An antibody Fv against a predicted bacterial transcriptional regulator

The surface our antibody covers is the end of one helix, a short loop and the start of the next helix, together with a few residues from further along the chain. It belongs to a predicted transcriptional regulator from bacteria, of which we may be seeing just one domain. Every structure and binding outcome here is a computed prediction, and none comes from an experiment.

Here is the target: MEELLNSFGQTIKEARIAAGMTQDALAEQVGVTPRYIMAIENENKHPRMPVLLKIIRALKISADTIFYPEIQHSDREKEQLMHMIQLCGKKEIKIAAATIKALLDAR

And here is the starting Fv: VH: QVQLVQSGAEVKKPGASVKVSCKAFGYTFTSNAIHWVRQAPGQGLEWVGWINPKNDRSRYAQKFQGRVTMTRDTSISTAYMELSRLRSDDTAVYYCARFNYYGNALWFDYWGQGTMVTVSS VL: DIQMTQSPSSVSASVGDRVTIACQASQSISSAVNWYQQRPGKAPQLLIYKASTLQSGVPSRFSGSGSGTDFTLTINSLQPEDFATYYCQQAWNTPYTFGGGTKLEIK

Co-folded model of the target and the binder:
């Protein structure tokens, strides 16, 4: 727990760089000052839950990146599948769901 | 010296796919993200997306979601961009570019020579 | 998405002239602007990042200024090798967008 809290700032910084955002851009989107983002990233300031929610959404990352980094390393195929699902209409979702259910039942 | 070398020009029919390679020289390939930018003939520059070679993560511009896949092979320091279901308006030069940052600044410091992809019936 | 409006679309000037190219962002982006030079048939090359910082190896006749929404690239004492198209790019947030370009023709 304490190790996860101590690495929080670096995790946010890495996610921001991966999102291609300046600290100023993230601050504006979240509704805080750039100094506040810098304090989070460089001084390991821990934001309250409402600000943390805005940060996660602004960076378009899974909350697991922050809360469960040890479980969610790299699964590019799963991420691509999730994106493909977002492009599907209702008919395509029913087919995809039936296919996945059949695979799981056959385990 | 840093250099990005891309694969040769491609001519494709509508509906086909193309895979462009970008081989990195002169730096540690996994230290920097690779971005892809395209330029239609006589037109400006359009960002396609990026891949992080260290962890194989990628993000794509909304316009290309579902048609583009970016991959890499770290053993040969090479990034790839594959674009599927090609249309005539995908005709462009496709560039790879090395992403860099310092403090609050972000930029593309080195670019590949470009790969012309022509889509014609 | 942030739109970058670049003007003029073309300019014709003589060797030794001073040329100024303007770029306007559709929202405030602090100093998150980069400038690229593209010679005919070549890839873009970075000139300036963060509005005013010269990339290593770029001649000092190039300079950039601006903050917020209005940015300029200035070429002092124009040289024959400066014949190219110039692009501004916002580096505030993805998707990164570019100005429409300014073609510099040397008389």
């Amino acid at each position: 727990m304490e190790e996860l809290l101590n690495s929080f700032g670096q995790t946010i910084k890495e996610a921001r760089i991966a999102a291609g955002m300046t600290q100023d851009a993230l601050a504006e989107q979240v509704g805080v000052t750039p100094r506040y983002i810098m304090a989070i990233e460089n001084e390991n300031k821990h934001p309250r839950m409402p600000v943390l929610l805005k940060i996660i959404r602004a960076l378009k990352i899974s909350a697991d990146t922050i809360f469960y980094p040890e479980i969610q390393h790299s699964d590019r195929e799963k991420e691509q599948l999730m994106h493909m699902i977002q492009l599907c209409g209702k008919k395509e979702i029913k087919i995809a769901a039936a296919t996945i259910k059949a695979l799981l039942d056959a385990r | 010296q840093v250099q990005l070398v891309q694969s040769g020009a491609e001519v494709k029919k509508p509906g086909a796919s193309v895979k462009v390679s970008c081989k990195a020289f002169g730096y540690t390939f996994t230290s920097n993200a690779i971005h892809w930018v395209r330029q239609a003939p006589g037109q400006g520059l359009e960002w396609v997306g990026w891949i992080n070679p260290k962890n194989d993560r990628s993000r794509y511009a909304q316009k290309f979601q579902g048609r583009v896949t970016m991959t890499r092979d770290t053993s040969i320091s090479t990034a790839y961009m594959e674009l599927s279901r090609l249309r005539s308006d995908d005709t462009a030069v496709y560039y790879c570019a090395r992403f860099n940052y310092y403090g609050n600044a972000l930029w593309f410091d080195y670019w590949g020579q470009g790969t012309m992809v022509t889509v014609s019936s | 998405d942030i739109q970058m409006t670049q003007s003029p679309s073309s300019v014709s000037a003589s060797v030794g002239d001073r040329v100024t190219i303007a770029c306007q962002a559709s929202q405030s982006i602090s100093s998150a602007v980069n400038w690229y030079q593209q010679r005919p048939g070549k890839a873009p090359q970075l000139l300036i990042y963060k509005a005013s910082t010269l990339q290593s190896g770029v001649p000092s006749r190039f300079s950039g200024s601006g903050s917020g929404t209005d940015f300029t690239l200035t070429i002092n004492s124009l040289q024959p090798e400066d014949f190219a198209t110039y692009y501004c790019q916002q580096a505030w947030n993805t998707p990164y967008t570019f100005g429409g370009g300014t073609k510099l023709e040397i008389k």

I mark heavy-chain residues H: and light-chain residues L:, leaving target residues bare. Numbering runs sequentially along each chain and follows no antibody scheme.

At the start, the heavy-chain loops meet I17, A18 and A19 at the helix end. CDR-H3 and CDR-L3 share the loop, G20 to T22, and the helix beginning at Q23, while CDR-H2 also reaches L59, K60, R76 and E79. We compare each candidate with the parent, meaning the best design so far.

We begin with H:F99L, in CDR-H3, where the phenylalanine rests against I17. What H:F99L produces is much tighter predicted binding, and this candidate becomes the parent. The leucine only grazes I17 and G20, but H:W50 now meets A19, H:N52 meets A18, and H:K54 forms a salt bridge with E14, while H:R59 leaves A19. Perhaps the smaller side chain lets its neighbours settle against the helix.

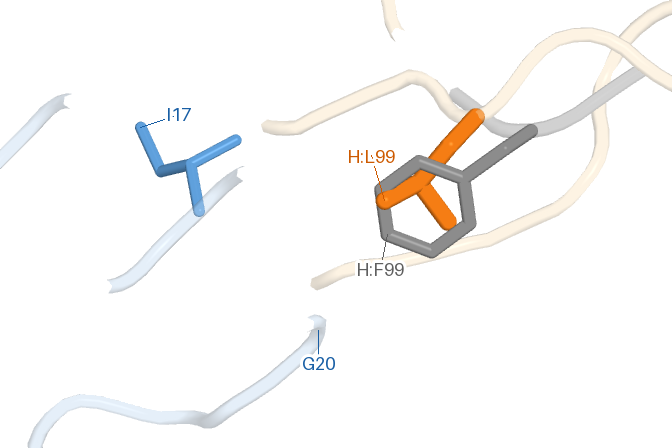
H:F99L beside target I17 and G20, with the old side chain gray, the new one orange and target residues blue. Here and below, any dashes link polar atoms that lie close in one sampled model; the discussion ignores those that don't recur across predictions.

In CDR-L3, L:Y96K replaces a tyrosine that lies against G20 and hydrogen-bonds to its backbone. The computed consequence is that binding worsens. Lysine keeps both interactions, but H:T71 loses touch with R76, and L:N93 with M21. A flexible chain may brace the interface less well than a ring.

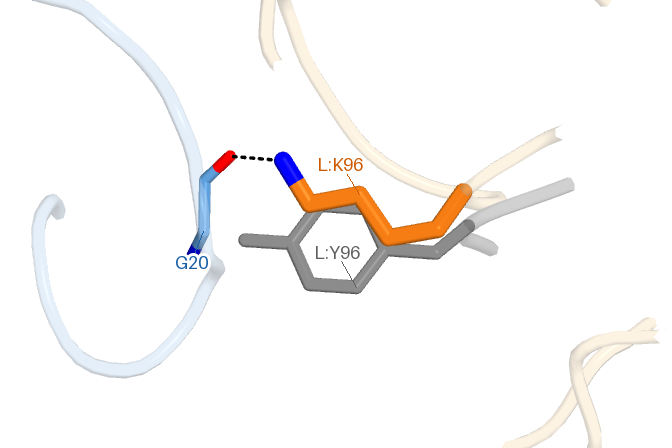
L:Y96K beside target G20.

Nearby, L:N93K changes an asparagine that touches M21. For this variant, predicted affinity stays about level, so we keep the parent. Lysine touches M21 too, and its methylene groups presumably offer a comparable surface.

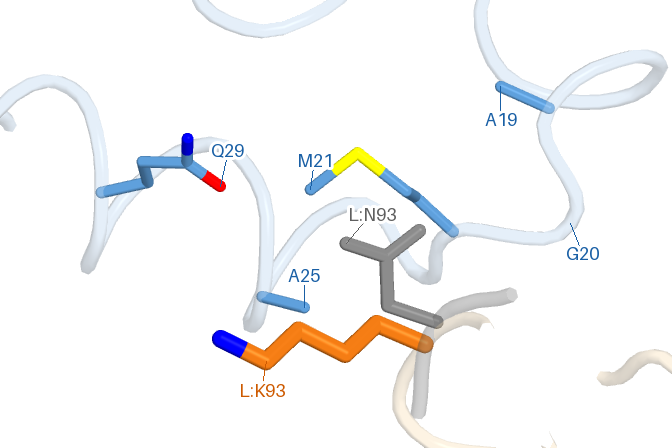
L:N93K with target A19, G20, M21, A25 and Q29.

Now consider L:Y96L, again replacing the tyrosine bonded to the G20 backbone. What it does, basically, is reduce predicted binding sharply. No reliable placement of the antibody emerges, so there are no contacts to interpret. Leucine cannot donate a side-chain hydrogen bond, which is a plausible cause.

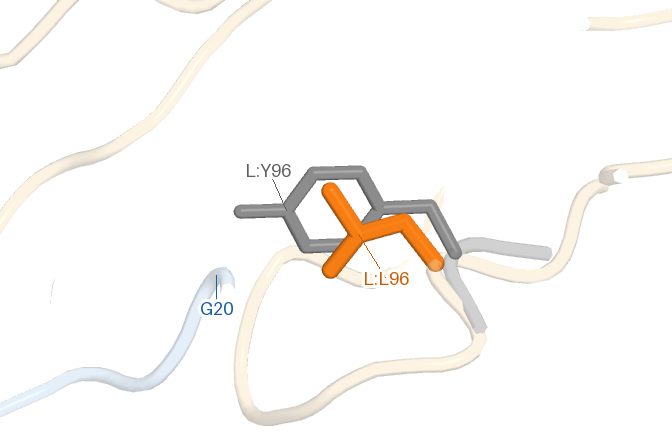
L:Y96L beside target G20.

Over in CDR-H2, H:N52F puts a ring where asparagine contacts A18. This leaves the modelled hold on the target tighter, and we carry it forward with H:F99L. Phenylalanine contacts the same alanine, with no new partners. Its broad nonpolar face may simply suit a methyl group better than an amide does.

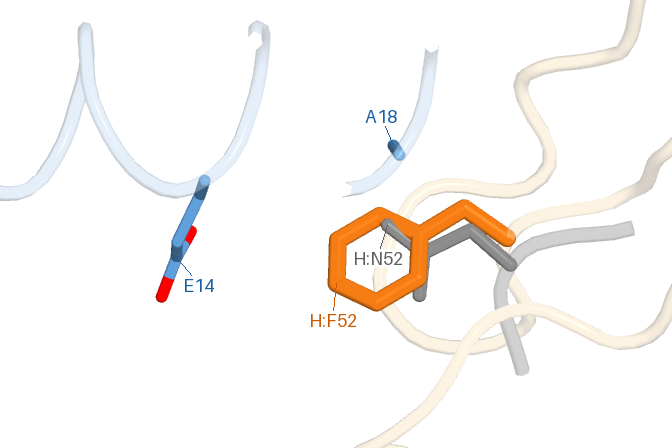
H:N52F with target E14 and A18.

In the same loop, H:R57L removes an arginine that began paired with E79 and, in this parent, hydrogen-bonds to the K60 backbone. What we get is weaker predicted binding. Leucine finds no lasting contact with the target, which suggests that this position needs reach and a polar tip.

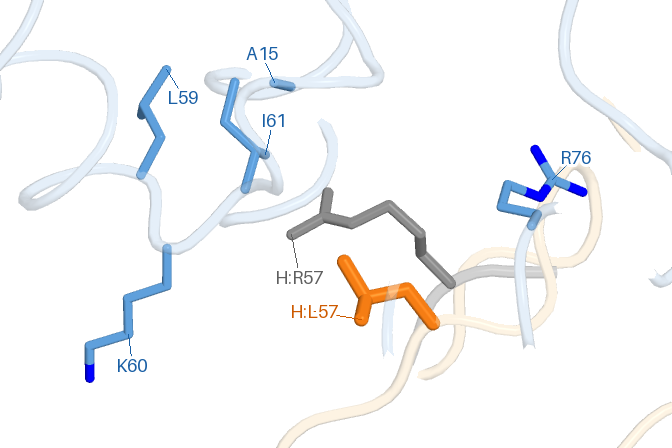
H:R57L with target A15, L59, K60, I61 and R76.

H:L106T alters a CDR-H3 leucine nestled against I17, G20, M21 and T22. Its consequence in the prediction is that binding worsens greatly. The complex is too uncertain for us to read its contacts. My inference is that threonine, shorter and more polar, cannot fill the space where helix turns into loop.

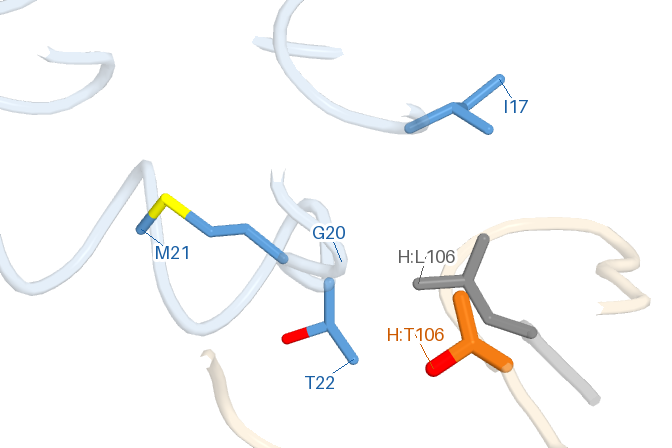
H:L106T with target I17, G20, M21 and T22.

H:F52Y adds a hydroxyl to the ring lying on A18. For this variant, computed affinity is essentially level with the parent's, and phenylalanine stays. Tyrosine covers A18 as well, so the ring seems to do the work, with the hydroxyl gaining no partner on the target.

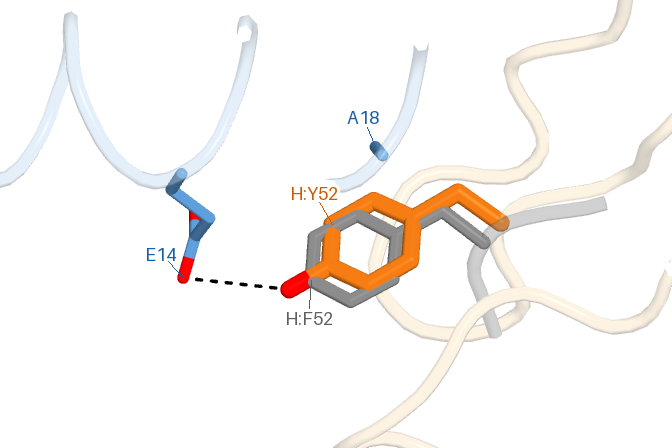
H:F52Y with target E14 and A18.

L:N93R returns us to the asparagine against M21. What this substitution does is reduce predicted binding. Arginine skims G20, M21, A25 and E28 without settling on any. Since lysine is tolerated, positive charge alone is an unlikely explanation; the bulkier guanidinium group may fit poorly against M21.

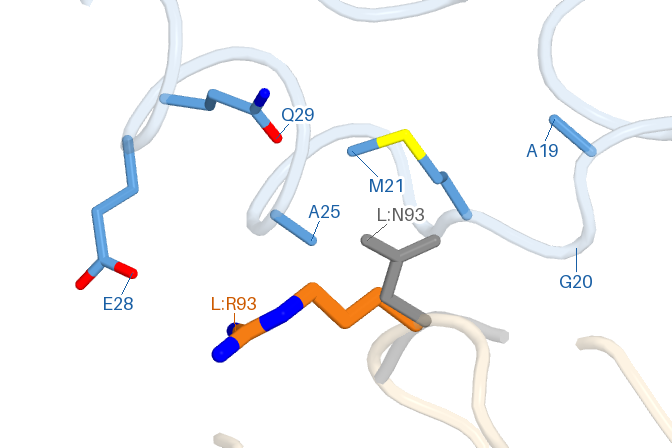
L:N93R with target residues including G20, M21, A25 and E28.

With L:Y96I, a branched hydrocarbon replaces the tyrosine that touches and bonds to G20. This leaves the expected hold far looser. Isoleucine only brushes G20, its side chain makes no hydrogen bond, and L:W92 loses its backbone bond to T22. The heavy chain picks up contacts, H:A33 and H:W50 with A18 and H:F52 with E14, but apparently these cannot make up for releasing the target's loop.

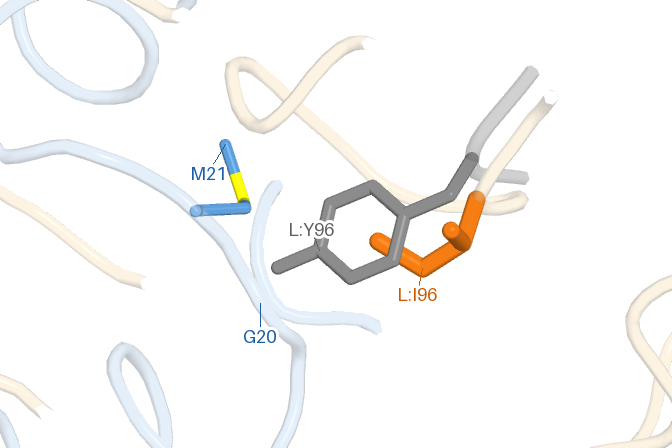
L:Y96I with target G20 and M21.

In CDR-L1, L:Q27V changes a glutamine that just reaches E28. What it produces is practically unaltered predicted binding, and the parent stands. Valine has no consistent target contact, so that glancing touch probably contributes little.

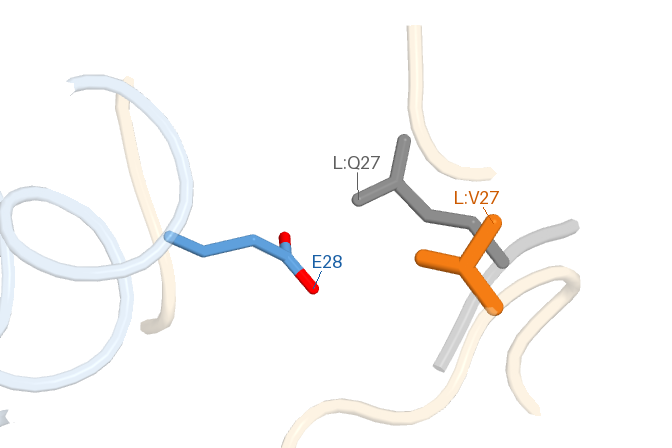
L:Q27V with target E28.

Back in CDR-H3, H:N104S shortens an asparagine that sits against Q23 and hydrogen-bonds to the Q23 backbone and to D24. The modelled consequence is that binding worsens. Serine still touches Q23, and H:F52 gains contact with E14, but the hydrogen bonds disappear. Serine is polar, yet probably too short to stand in for the amide.

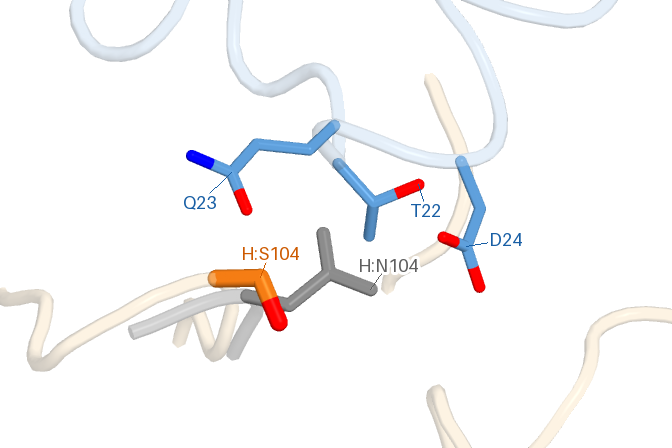
H:N104S with target T22, Q23 and D24.

H:Y101V replaces the CDR-H3 tyrosine that leans on I17. For this variant, predicted affinity falls steeply. Valine still meets I17, but H:L106 loses M21 and L:W92 loses its backbone bond to T22. The large ring may therefore help position the neighbouring loops, beyond making its own contact.

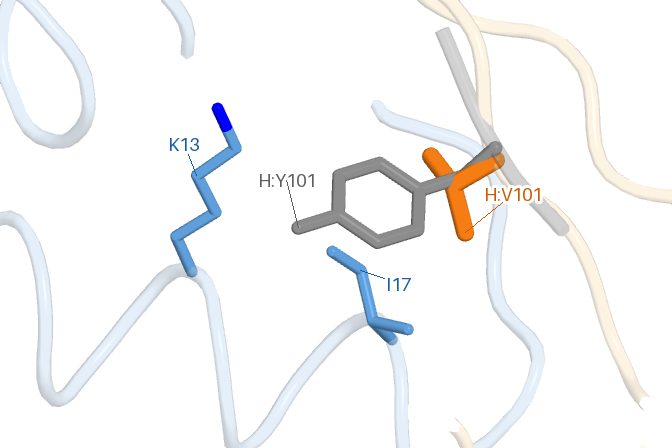
H:Y101V with target K13 and I17.

In CDR-H1, H:A33V enlarges an alanine that scarcely reaches A18. What it does is boost predicted binding, and this candidate becomes the parent. Valine sits against A18, probably filling a small gap. H:W50 and H:R59 regain hydrogen bonds to the backbones of A18 and L59, respectively, and H:R57 regains its salt bridge with E79. In exchange, H:F52 leaves A18 and L:W92 loses its backbone bond to T22 in this model, so losing that bond need not be costly by itself.

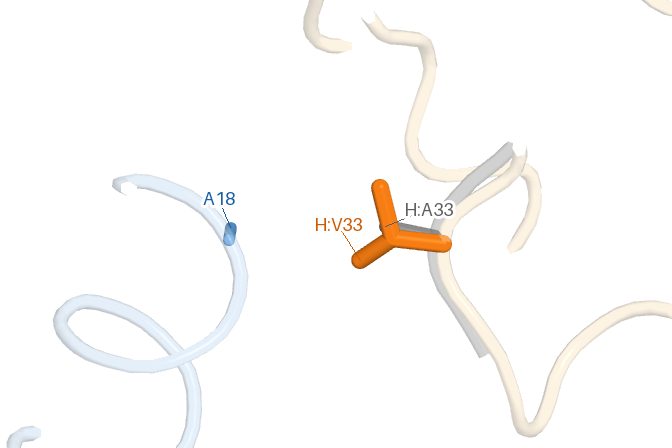
H:A33V beside target A18.

H:W50I replaces the CDR-H2 tryptophan that covers A18 and A19 and hydrogen-bonds to the A18 backbone. This leaves the computed hold looser. Isoleucine keeps only the packing against A18. Elsewhere H:F52 meets A18, H:R59 meets A19 and L:T94 meets G20, while H:L106 loses I17 and L:S30 loses a hydrogen bond to D24. Tryptophan's advantage is probably that it combines a broad face with a donor.

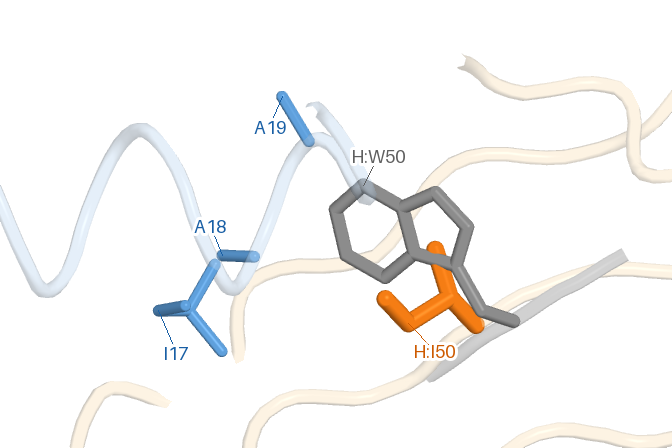
H:W50I with target I17, A18 and A19.

L:Y96G removes altogether the side chain that touches G20 and bonds to its backbone. What it produces is much weaker predicted binding. Glycine makes no stable contact, and the light chain also loses the links from L:S30 to D24, L:W92 to E28 and L:T94 to A19. H:D56 and H:S58 gain hydrogen bonds to R76, and H:Q65 touches H83, suggesting that the antibody tips toward its heavy-chain side.

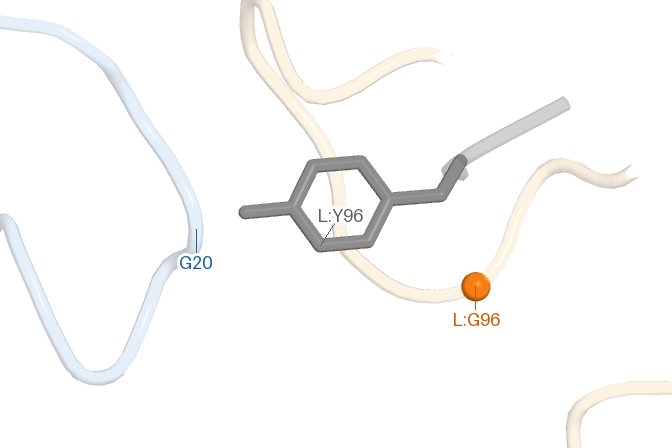
L:Y96G with target G20.

The best design overall is therefore H:A33V + H:N52F + H:F99L, predicted to bind far better than the start. Its modelled interface is confident, and this model does include the backbone bond between L:W92 and T22.

Here is its sequence: VH: QVQLVQSGAEVKKPGASVKVSCKAFGYTFTSNVIHWVRQAPGQGLEWVGWIFPKNDRSRYAQKFQGRVTMTRDTSISTAYMELSRLRSDDTAVYYCARLNYYGNALWFDYWGQGTMVTVSS VL: DIQMTQSPSSVSASVGDRVTIACQASQSISSAVNWYQQRPGKAPQLLIYKASTLQSGVPSRFSGSGSGTDFTLTINSLQPEDFATYYCQQAWNTPYTFGGGTKLEIK

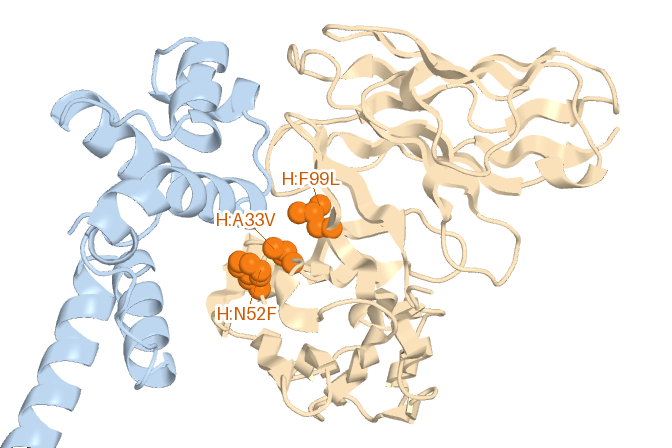
The whole final complex, with the target pale blue, the binder pale orange and the side chains of H:A33V + H:N52F + H:F99L as orange spheres.

So what does this target want? Around I17 and A18, the predictions favor nonpolar side chains of well-matched size: valine at H:33, leucine at H:99 and H:106, tryptophan at H:50 and tyrosine at H:101. They also favor an aromatic ring at H:52, although its contact with A18 does not persist in the final design.

Around that patch, they favor polar groups that can reach the target's backbone: above all tyrosine at L:96 for G20, along with asparagine at H:104 for Q23 and D24. Arginine suits H:57, where it finds either the K60 backbone or the charge of E79.

There is some freedom at L:27, and L:93 accepts lysine but fares worse with arginine. What the predictions most discourage is shrinking H:Y101 to valine, putting a small polar residue in place of H:L106, or leaving L:96 without a side chain that can hydrogen-bond to the target's loop.